# Substitutions in a nanobody against a bacterial carrier domain-containing protein

Target, a bacterial carrier domain-containing protein: MYLEIQETLKQFISEELLNTRDTIDGDDNLLIDGMVDSIGMLRLVAFIEESYNLKVPYEDLTIENFGTVTVIADYLQRRQVSKN

Starting nanobody, numbered sequentially along the chain: QVQLVESGGGLVQAGGSLRLSCAASGRTDSLQTMGWFRQAPGKEREIVGAIIRRDDYTYYADSVRGRVTISRDYAQNTVYLQMNSLKPEDTAVYYCAAAREILPLFLIKAGEFDYWGQGTQVTVSS

Folding the sequences together gives this model.
């Protein structure tokens, strides 16, 4: 699940946002290094909400939760733990 | 296009209060995020707080948390910044800004805002 989430996010970012076949690293800074622009990050949030059938509260849309693929996967895993 | 006009700045004694207004005109129905920034001499422009149109969620920078309130009057297309317990370090030019997007918290920074007011000076005397 956790590694599968990371690969899904990496694939979306590379293919849909960056239009490249190159693989990104889970610890690459998405926003600070300018890899993904503002529109791309909005699309990423929308993709996540659709793919995992969840609503991300506005207060969770922080750099701590969305700055890298790794922290996004950590955030999503925390949201899924409550479904037990 | 959108125009933003700030008012309400001025000189106030430490411990005092001041309310800034930002009147928006033009295609204001497209605005999703409104924010207040400030810039002291020799410093970078910094976020004070923001309000999200859809649900009126408000965000405040730690430096002003508990001392400011952002509110919105939809009928007059005006956003307010109420500042209380003012300190000399609050002295700055205050800018109203607006964005056409709902800006996630990770995107609340000056470069993401589409429209800017001219600024209004707030001076807090000791």
């Amino acid at each position: 699940m956790y590694l599968e989430i990371q690969e899904t996010l990496k694939q979306f970012i590379s293919e849909e946002l960056l239009n490249t076949r190159d693989t990104i690293d889970g610890d690459d800074n998405l926003l600070i290094d300018g890899m993904v622009d503002s529109i791309g990050m909005l699309r990423l949030v929308a993709f996540i909400e659709e793919s995992y059938n969840l609503k991300v509260p506005y207060e969770d849309l922080t750099i701590e939760n969305f700055g890298t693929v790794t922290v996004i996967a950590d955030y999503l895993q925390r949201r899924q733990v409550s479904k037990n | 296009q959108v125009q933003l006009v700030e008012s309400g700045g001025g000189l106030v004694q430490a411990g005092g209060s001041l309310r800034l207004s930002c009147a928006a005109s033009g295609r204001t129905d497209s605005l999703q995020t409104m924010g207040w920034f400030r810039q002291a001499p020799g410093k970078e422009r910094e976020i004070v707080g923001a309000i999200i149109r859809r649900d009126d969620y408000t965000y405040y920078a730690d430096s002003v948390r508990g001392r400011v309130t952002i509110s919105r009057d939809y009928a007059q297309n005006t956003v307010y910044l109420q500042m209380n317990s003012l300190k000399p370090e609050d002295t700055a030019v205050y800018y109203c800004a607006a964005a056409r997007e709902i800006l996630p918290l990770f995107l609340i920074k000056a470069g993401e805002f589409d429209y800017w007011g001219q600024g209004t000076q707030v001076t807090v005397s000791s």

All structures and binding outcomes reported here were predicted by computation, and none came from an assay.

## Design 1: Leu105→Lys and Phe106→Tyr

With Leu105→Lys and Phe106→Tyr in CDR3, the nanobody was far less likely to bind, by the model, than the starting sequence, which served as the first template. Leu105 had rested against target Tyr58, Glu59 and Thr62, and Phe106 against Leu31, Met41, Val45, Leu61, Thr62, Ile63 and Phe66. Both had formed backbone hydrogen bonds with target Leu61. The variant could not be placed reliably. Adding a charge and a hydroxyl may have been costly on this largely nonpolar surface.

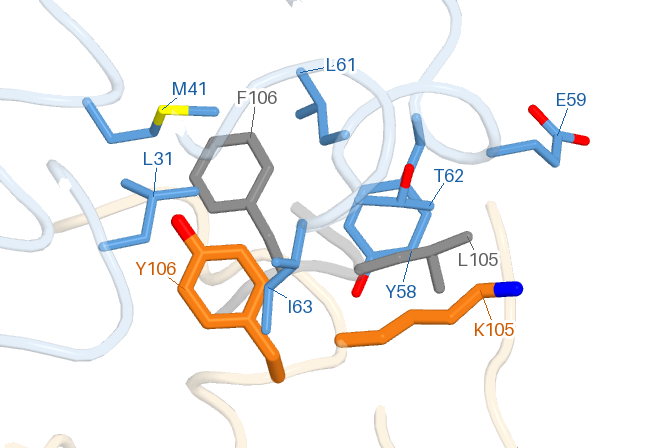
Leu105→Lys and Phe106→Tyr near target Leu31, Tyr58, Leu61 and Ile63, with old side chains gray, new ones orange and target residues blue. Throughout, dashed lines are the polar contacts of just the one model drawn; the discussion ignores those that don't recur across predictions.

## Design 2: Ile102→Pro and Leu103→Tyr

The CDR3 substitutions Ile102→Pro and Leu103→Tyr lowered the predicted likelihood of binding. Ile102 had grazed target Leu42 and Tyr58, while the Leu103 backbone had hydrogen-bonded to Tyr58. No dependable pose emerged. Proline restricts the backbone and removes its amide hydrogen, which may have disturbed the loop, although the bulkier tyrosine could also have been responsible.

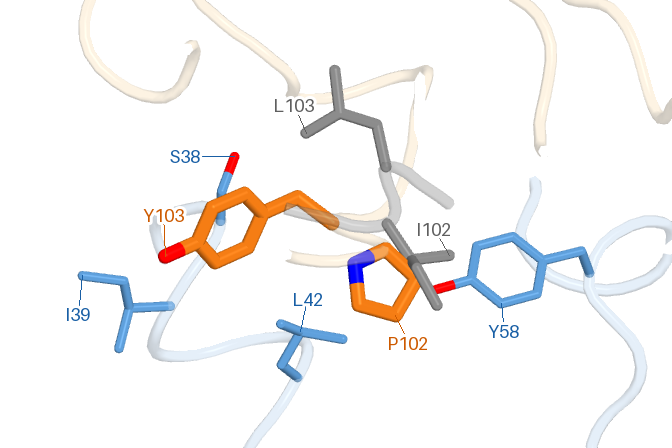
Ile102→Pro and Leu103→Tyr beside target Ser38, Ile39, Leu42 and Tyr58.

## Design 3: Glu101→Asp and Pro104→Gly

Combining Glu101→Asp and Pro104→Gly in CDR3 made binding much less likely in the model. Glu101 had only brushed target Ile39 and Leu42, whereas Pro104 had sat against Leu42 and Leu61. The variant's position was uncertain. Losing the proline ring plausibly removed both nonpolar contact and loop rigidity, but its effect was not isolated.

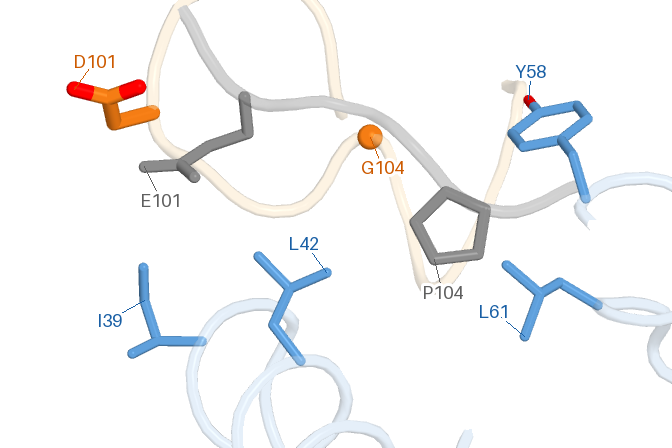
Glu101→Asp and Pro104→Gly, overlaid on the template's pose, with target Ile39, Leu42, Tyr58 and Leu61.

## Design 4: Phe106→Tyr and Ile108→Phe

A design carrying Phe106→Tyr and Ile108→Phe, both in CDR3, was predicted to be far less likely to bind. Ile108 had made only glancing contact with target Tyr58, and the variant had no reliable pose. The shared result with Design 1 suggested that a hydroxyl at 106 was poorly suited to the patch around target Leu31 and Ile63, though each design contained a second substitution.

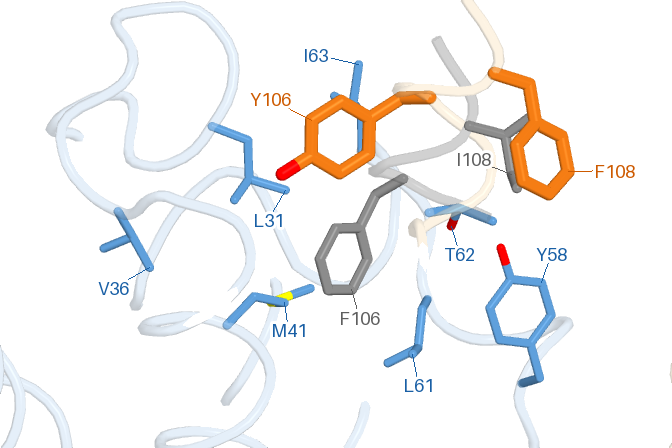
Phe106→Tyr and Ile108→Phe with target Leu31, Met41, Tyr58, Leu61 and Ile63.

## Design 5: Arg100→Gly and Glu101→Gly

With Arg100→Gly and Glu101→Gly in CDR3, the model rated binding more likely, and this design became the template. Arg100 had made no consistent target contact and Glu101 very little. Both glycines lightly touched target Ile39 and Leu42, and Gly101 also reached Ser38.

The pose shifted. Gln32 in CDR1 met target Leu42, and Arg54 in CDR2 gained a salt bridge to Glu49 and a hydrogen bond to the Val56 backbone. Leu105 lost its packing against target Tyr58 and Glu59, as did Phe106 against Leu61. Removing two long, charged side chains may have let the loop settle differently against the target helix.

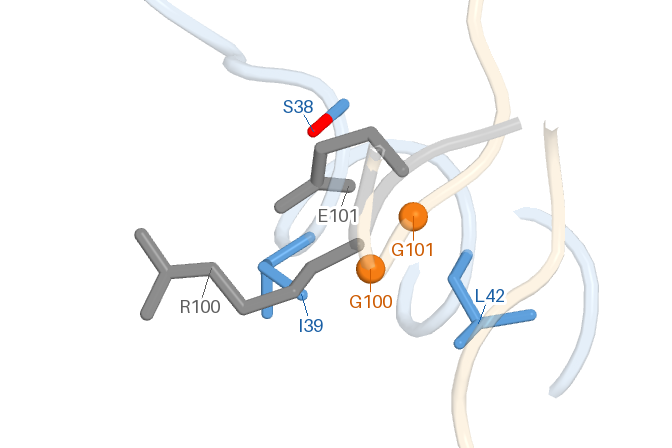
Arg100→Gly and Glu101→Gly near target Ser38, Ile39 and Leu42, with the old binder overlaid on the new pose.

## Design 6: Ile108→Leu

The single CDR3 substitution Ile108→Leu raised the modelled likelihood of binding and was carried forward. Both side chains only skimmed target Tyr58, and elsewhere binder Asp55 stopped packing against that ring. The contacts did not explain the gain.

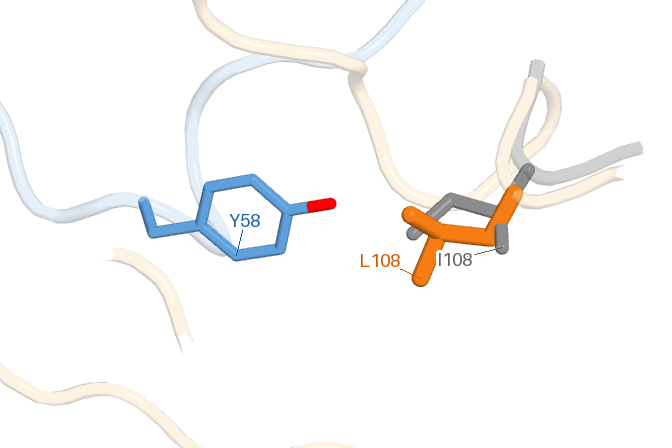
Ile108→Leu beside target Tyr58.

## Design 7: Gly101→Lys and Phe106→Leu

Binding became far less likely, by the model, with Gly101→Lys and Phe106→Leu in CDR3. Gly101 had lain close to target Ser38, Ile39 and Leu42, and Phe106 had contacted Leu31 and Ile63. The variant could not be positioned with confidence. Lysine may have crowded the helix, or leucine may have covered the nonpolar patch less well than the ring.

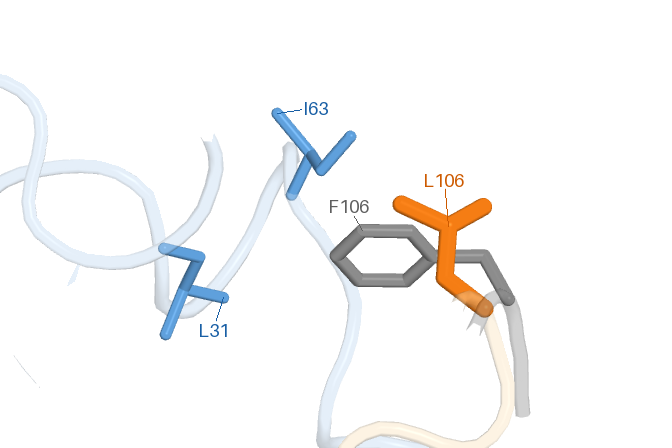
Phe106→Leu, overlaid on the template's pose, with target Leu31 and Ile63.

## Design 8: Arg54→Lys and Asp55→Phe

The CDR2 pair Arg54→Lys and Asp55→Phe gave a design more likely to bind, by the model, and it became the template. Lys54 kept the salt bridge to target Glu49 and lay against Val45, but lacked arginine's hydrogen bond to the Val56 backbone. Asp55 had hydrogen-bonded to the target Tyr58 backbone, whereas Phe55 nestled against Pro57, Tyr58 and Leu61.

In CDR3, Leu105 regained packing with target Tyr58 and Phe106 with Thr62, while Ile102 lost it with Tyr58 and Leu61. Covering nonpolar surface while retaining the charge pair probably accounted for the gain.

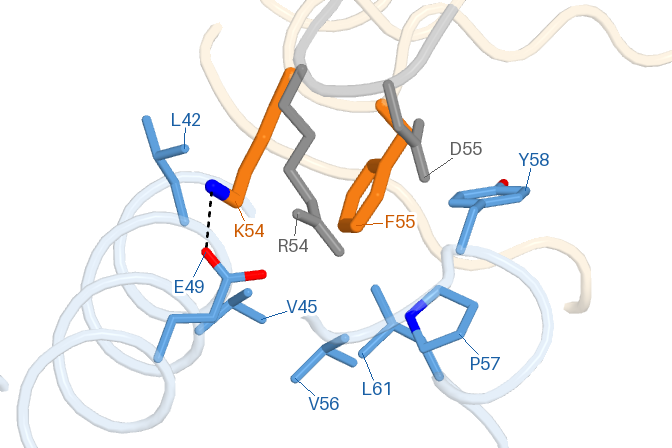
Arg54→Lys and Asp55→Phe with target Val45, Glu49, Pro57, Tyr58 and Leu61.

## Design 9: Phe106→Trp and Leu108→Val

Introducing Phe106→Trp and Leu108→Val into CDR3 left the nanobody much less likely to bind in the prediction. Trp106 retained phenylalanine's contacts with target Leu31, Thr62 and Ile63 and added Leu61. Val108, like leucine, just reached Tyr58. The contacts offered no explanation, and either substitution could have been responsible.

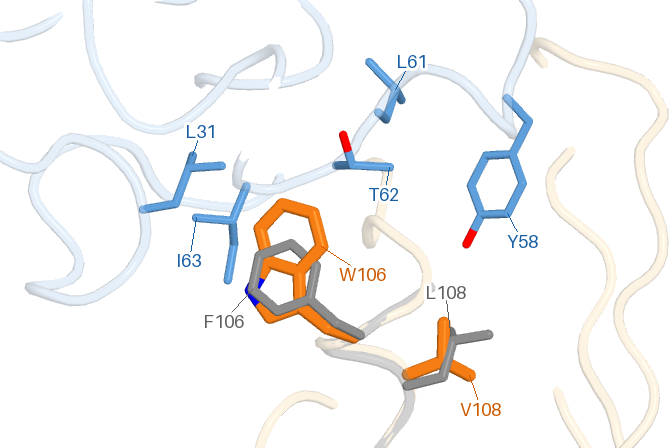
Phe106→Trp and Leu108→Val with target Leu31, Tyr58, Leu61, Thr62 and Ile63.

## Design 10: Phe55→Val

On its own, Phe55→Val in CDR2 sharply reduced the predicted likelihood of binding. Valine reached target Tyr58 but not Pro57 or Leu61, and the pose shifted. Lys54 lost target Val45 and the Glu49 salt bridge, and Gln32 lost Leu42. New contacts of Ile102, Pro104 and Leu105 with target Tyr58, Leu42 and Glu59, respectively, did not compensate. Nonpolar character alone thus appeared insufficient at 55, where the ring's reach probably mattered.

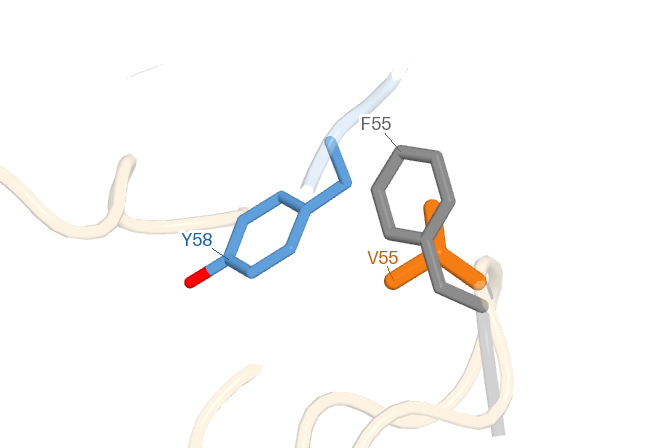
Phe55→Val beside target Tyr58, with the old binder overlaid on the new pose.

## Design 11: Tyr57→Met and Leu108→Phe

The model judged binding far less likely with Tyr57→Met in CDR2 and Leu108→Phe in CDR3. Tyr57 had leaned on target Tyr58 and Glu59, while Leu108 had scarcely met Tyr58. No trustworthy pose was obtained. Flexible methionine may have been a poor replacement for a flat ring, but Phe108, also present in Design 4, could equally have contributed.

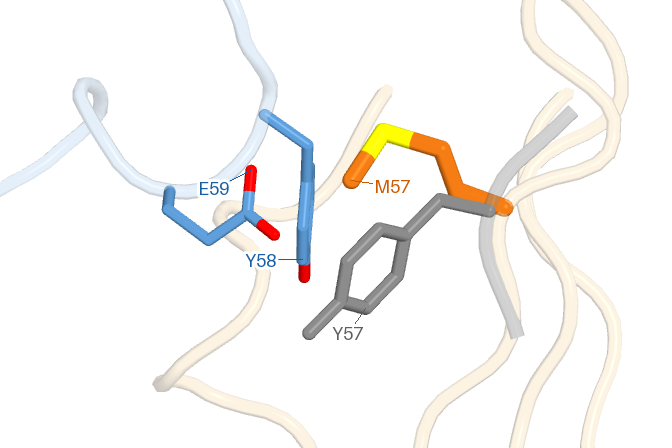
Tyr57→Met, overlaid on the template's pose, with target Tyr58 and Glu59.

## Design 12: Lys54→Asn and Phe55→Tyr

With Lys54→Asn and Phe55→Tyr in CDR2, the design was less likely to bind, by the model. Tyr55 preserved the ring contacts with target Pro57, Tyr58 and Leu61 and added a hydrogen bond to the Val56 backbone. The short, neutral Asn54 lost both Val45 and the Glu49 salt bridge on the target, merely brushing Leu42. This pointed to position 54 as the likelier cause, although neither substitution was tested alone.

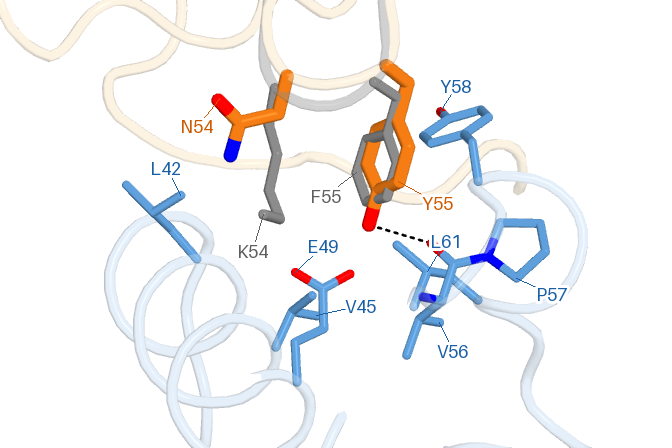
Lys54→Asn and Phe55→Tyr with target Leu42, Val45, Glu49, Val56 and Tyr58.

## Design 13: Gly101→Ser and Ile102→Leu

Gly101→Ser and Ile102→Leu in CDR3 together made predicted binding far less likely. In the template, both backbones hydrogen-bonded to target Ser38, and the Ile102 side chain lay against Met41 and Leu42. The variant's placement was unreliable. Such a close backbone approach may have left little tolerance for an added side chain or altered branching.

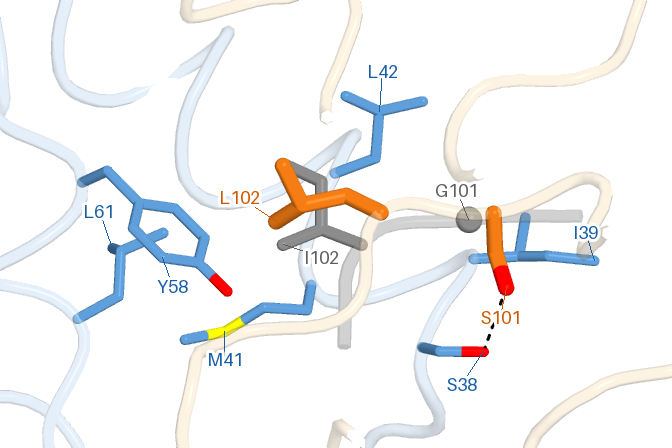
Gly101→Ser and Ile102→Leu with target Ser38, Ile39, Met41 and Leu42.

## Design 14: Gln32→Lys and Phe55→Asp

A design with Gln32→Lys in CDR1 and Phe55→Asp in CDR2 was much less likely to bind, according to the model. Lys32 contacted target Leu42 as glutamine had. Asp55 exchanged the ring's packing for a hydrogen bond to the target Tyr58 backbone. Lys54 gained a hydrogen bond to target Val56 and Ile102 met Tyr58, but Tyr57 lost Glu59 and Phe106 lost Thr62. The result was consistent with a preference for a ring at 55, though the new charge at 32 may also have mattered.

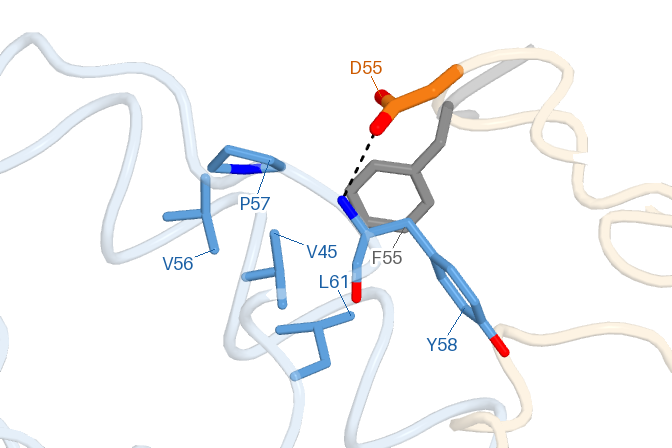
Phe55→Asp with target Val45, Val56, Pro57, Tyr58 and Leu61.

## Design 15: Ile52→Tyr and Tyr57→Lys

The computed likelihood of binding fell steeply with Ile52→Tyr and Tyr57→Lys in CDR2. Both original residues had pressed against target Tyr58, and Tyr57 also against Glu59. Lysine could in principle have paired with that glutamate, but no credible pose was found. Added bulk at 52 or loss of the ring at 57 may have spoiled the fit around Tyr58.

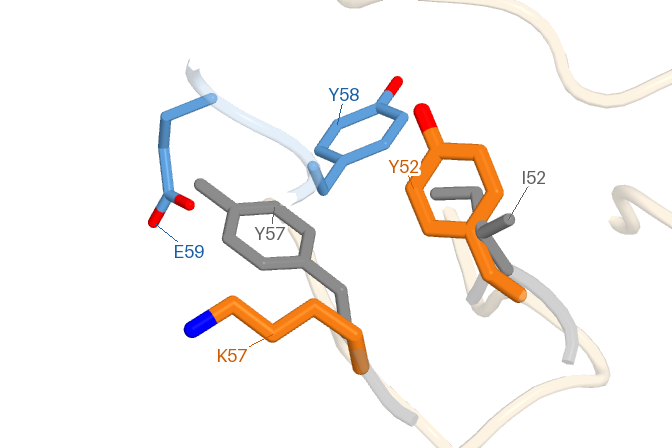
Ile52→Tyr and Tyr57→Lys, overlaid on the template's pose, with target Tyr58 and Glu59.

## Design 16: Gly101→Ile and Phe106→Leu

Pairing Gly101→Ile with Phe106→Leu in CDR3 made the nanobody far less likely to bind in the model. Gly101 had hydrogen-bonded to target Ser38 through its backbone, and Phe106 had covered Leu31, Thr62 and Ile63. The variant had no well-defined position. As in Design 7, crowding at 101 could not be separated from loss of the ring at 106.

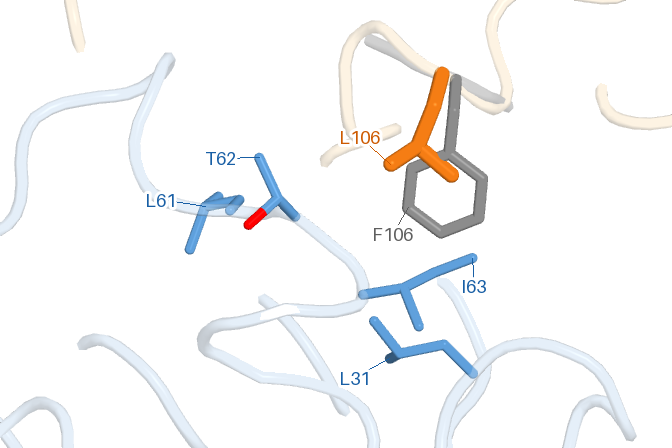
Phe106→Leu, overlaid on the template's pose, with target Leu31, Leu61, Thr62 and Ile63.

## Design 17: Gly101→Tyr and Leu105→Ile

With Gly101→Tyr and Leu105→Ile in CDR3, binding was predicted to be much less likely. The pose shifted, and Tyr101 lost the hydrogen bond to target Ser38 without finding another stable contact. Ile105 still touched target Tyr58 and added Glu59 and Thr62, while its backbone bonded to Leu61 instead of Tyr58. Ile102, Pro104 and Phe106 gained target Tyr58, Leu42 and Met41, respectively, but Gln32 lost Leu42 and Lys54 lost Val45 and Glu49. The arrangement resembled the starting one, suggesting that a side chain at 101 disfavored the newer pose.

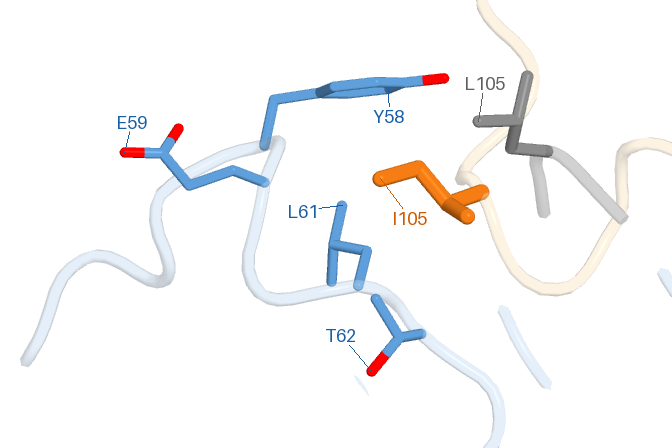
Leu105→Ile with target Tyr58, Glu59, Leu61 and Thr62.

## Final design

Design 8 was the best overall, carrying Arg54→Lys, Asp55→Phe, Arg100→Gly, Glu101→Gly and Ile108→Leu. By the model, it was far more likely to bind than the starting nanobody, and its interface was predicted with confidence.

Final sequence: QVQLVESGGGLVQAGGSLRLSCAASGRTDSLQTMGWFRQAPGKEREIVGAIIRKFDYTYYADSVRGRVTISRDYAQNTVYLQMNSLKPEDTAVYYCAAAGGILPLFLLKAGEFDYWGQGTQVTVSS

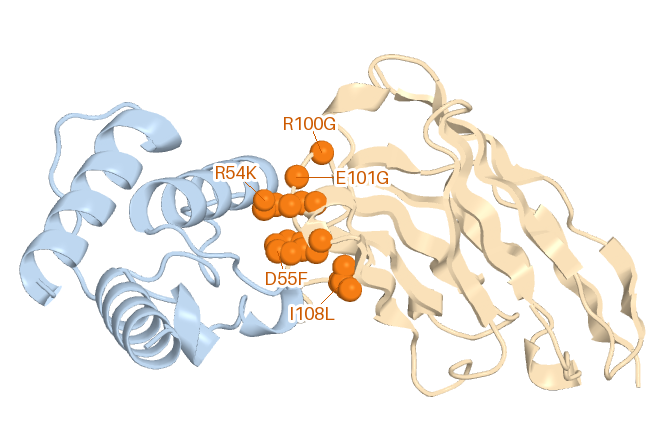
The final complex, with the target pale blue, the binder pale orange and side chains that differ from the start shown as orange spheres.

## What the predictions favored

The predictions favored a largely nonpolar interface centered on target Tyr58, which was surrounded by binder Ile52, Phe55, Tyr57 and Leu105 and hydrogen-bonded to the backbones of Leu103 and Leu105. Position 55 was best served by an aromatic ring spanning target Pro57, Tyr58 and Leu61. Beside it, a long, positive side chain at 54 paired with target Glu49.

In CDR3, the favored design had glycines at 100 and 101, with the backbones of Gly101 and Ile102 bonded to target Ser38. Ile102 covered target Met41 and Leu42, the latter shared with Gln32 of CDR1. Pro104 met target Leu61, and Phe106 lay on Leu31, Thr62 and Ile63. Leucine was preferred to isoleucine at 108, for no evident reason.

The predictions argued most directly against shrinking the ring at 55 to valine. They also disfavored designs that removed the charge at 54, restored a side chain at 101, or replaced Tyr57, Ile102, Pro104 or Phe106, even conservatively. Those substitutions were all made in pairs, so their individual costs remained uncertain.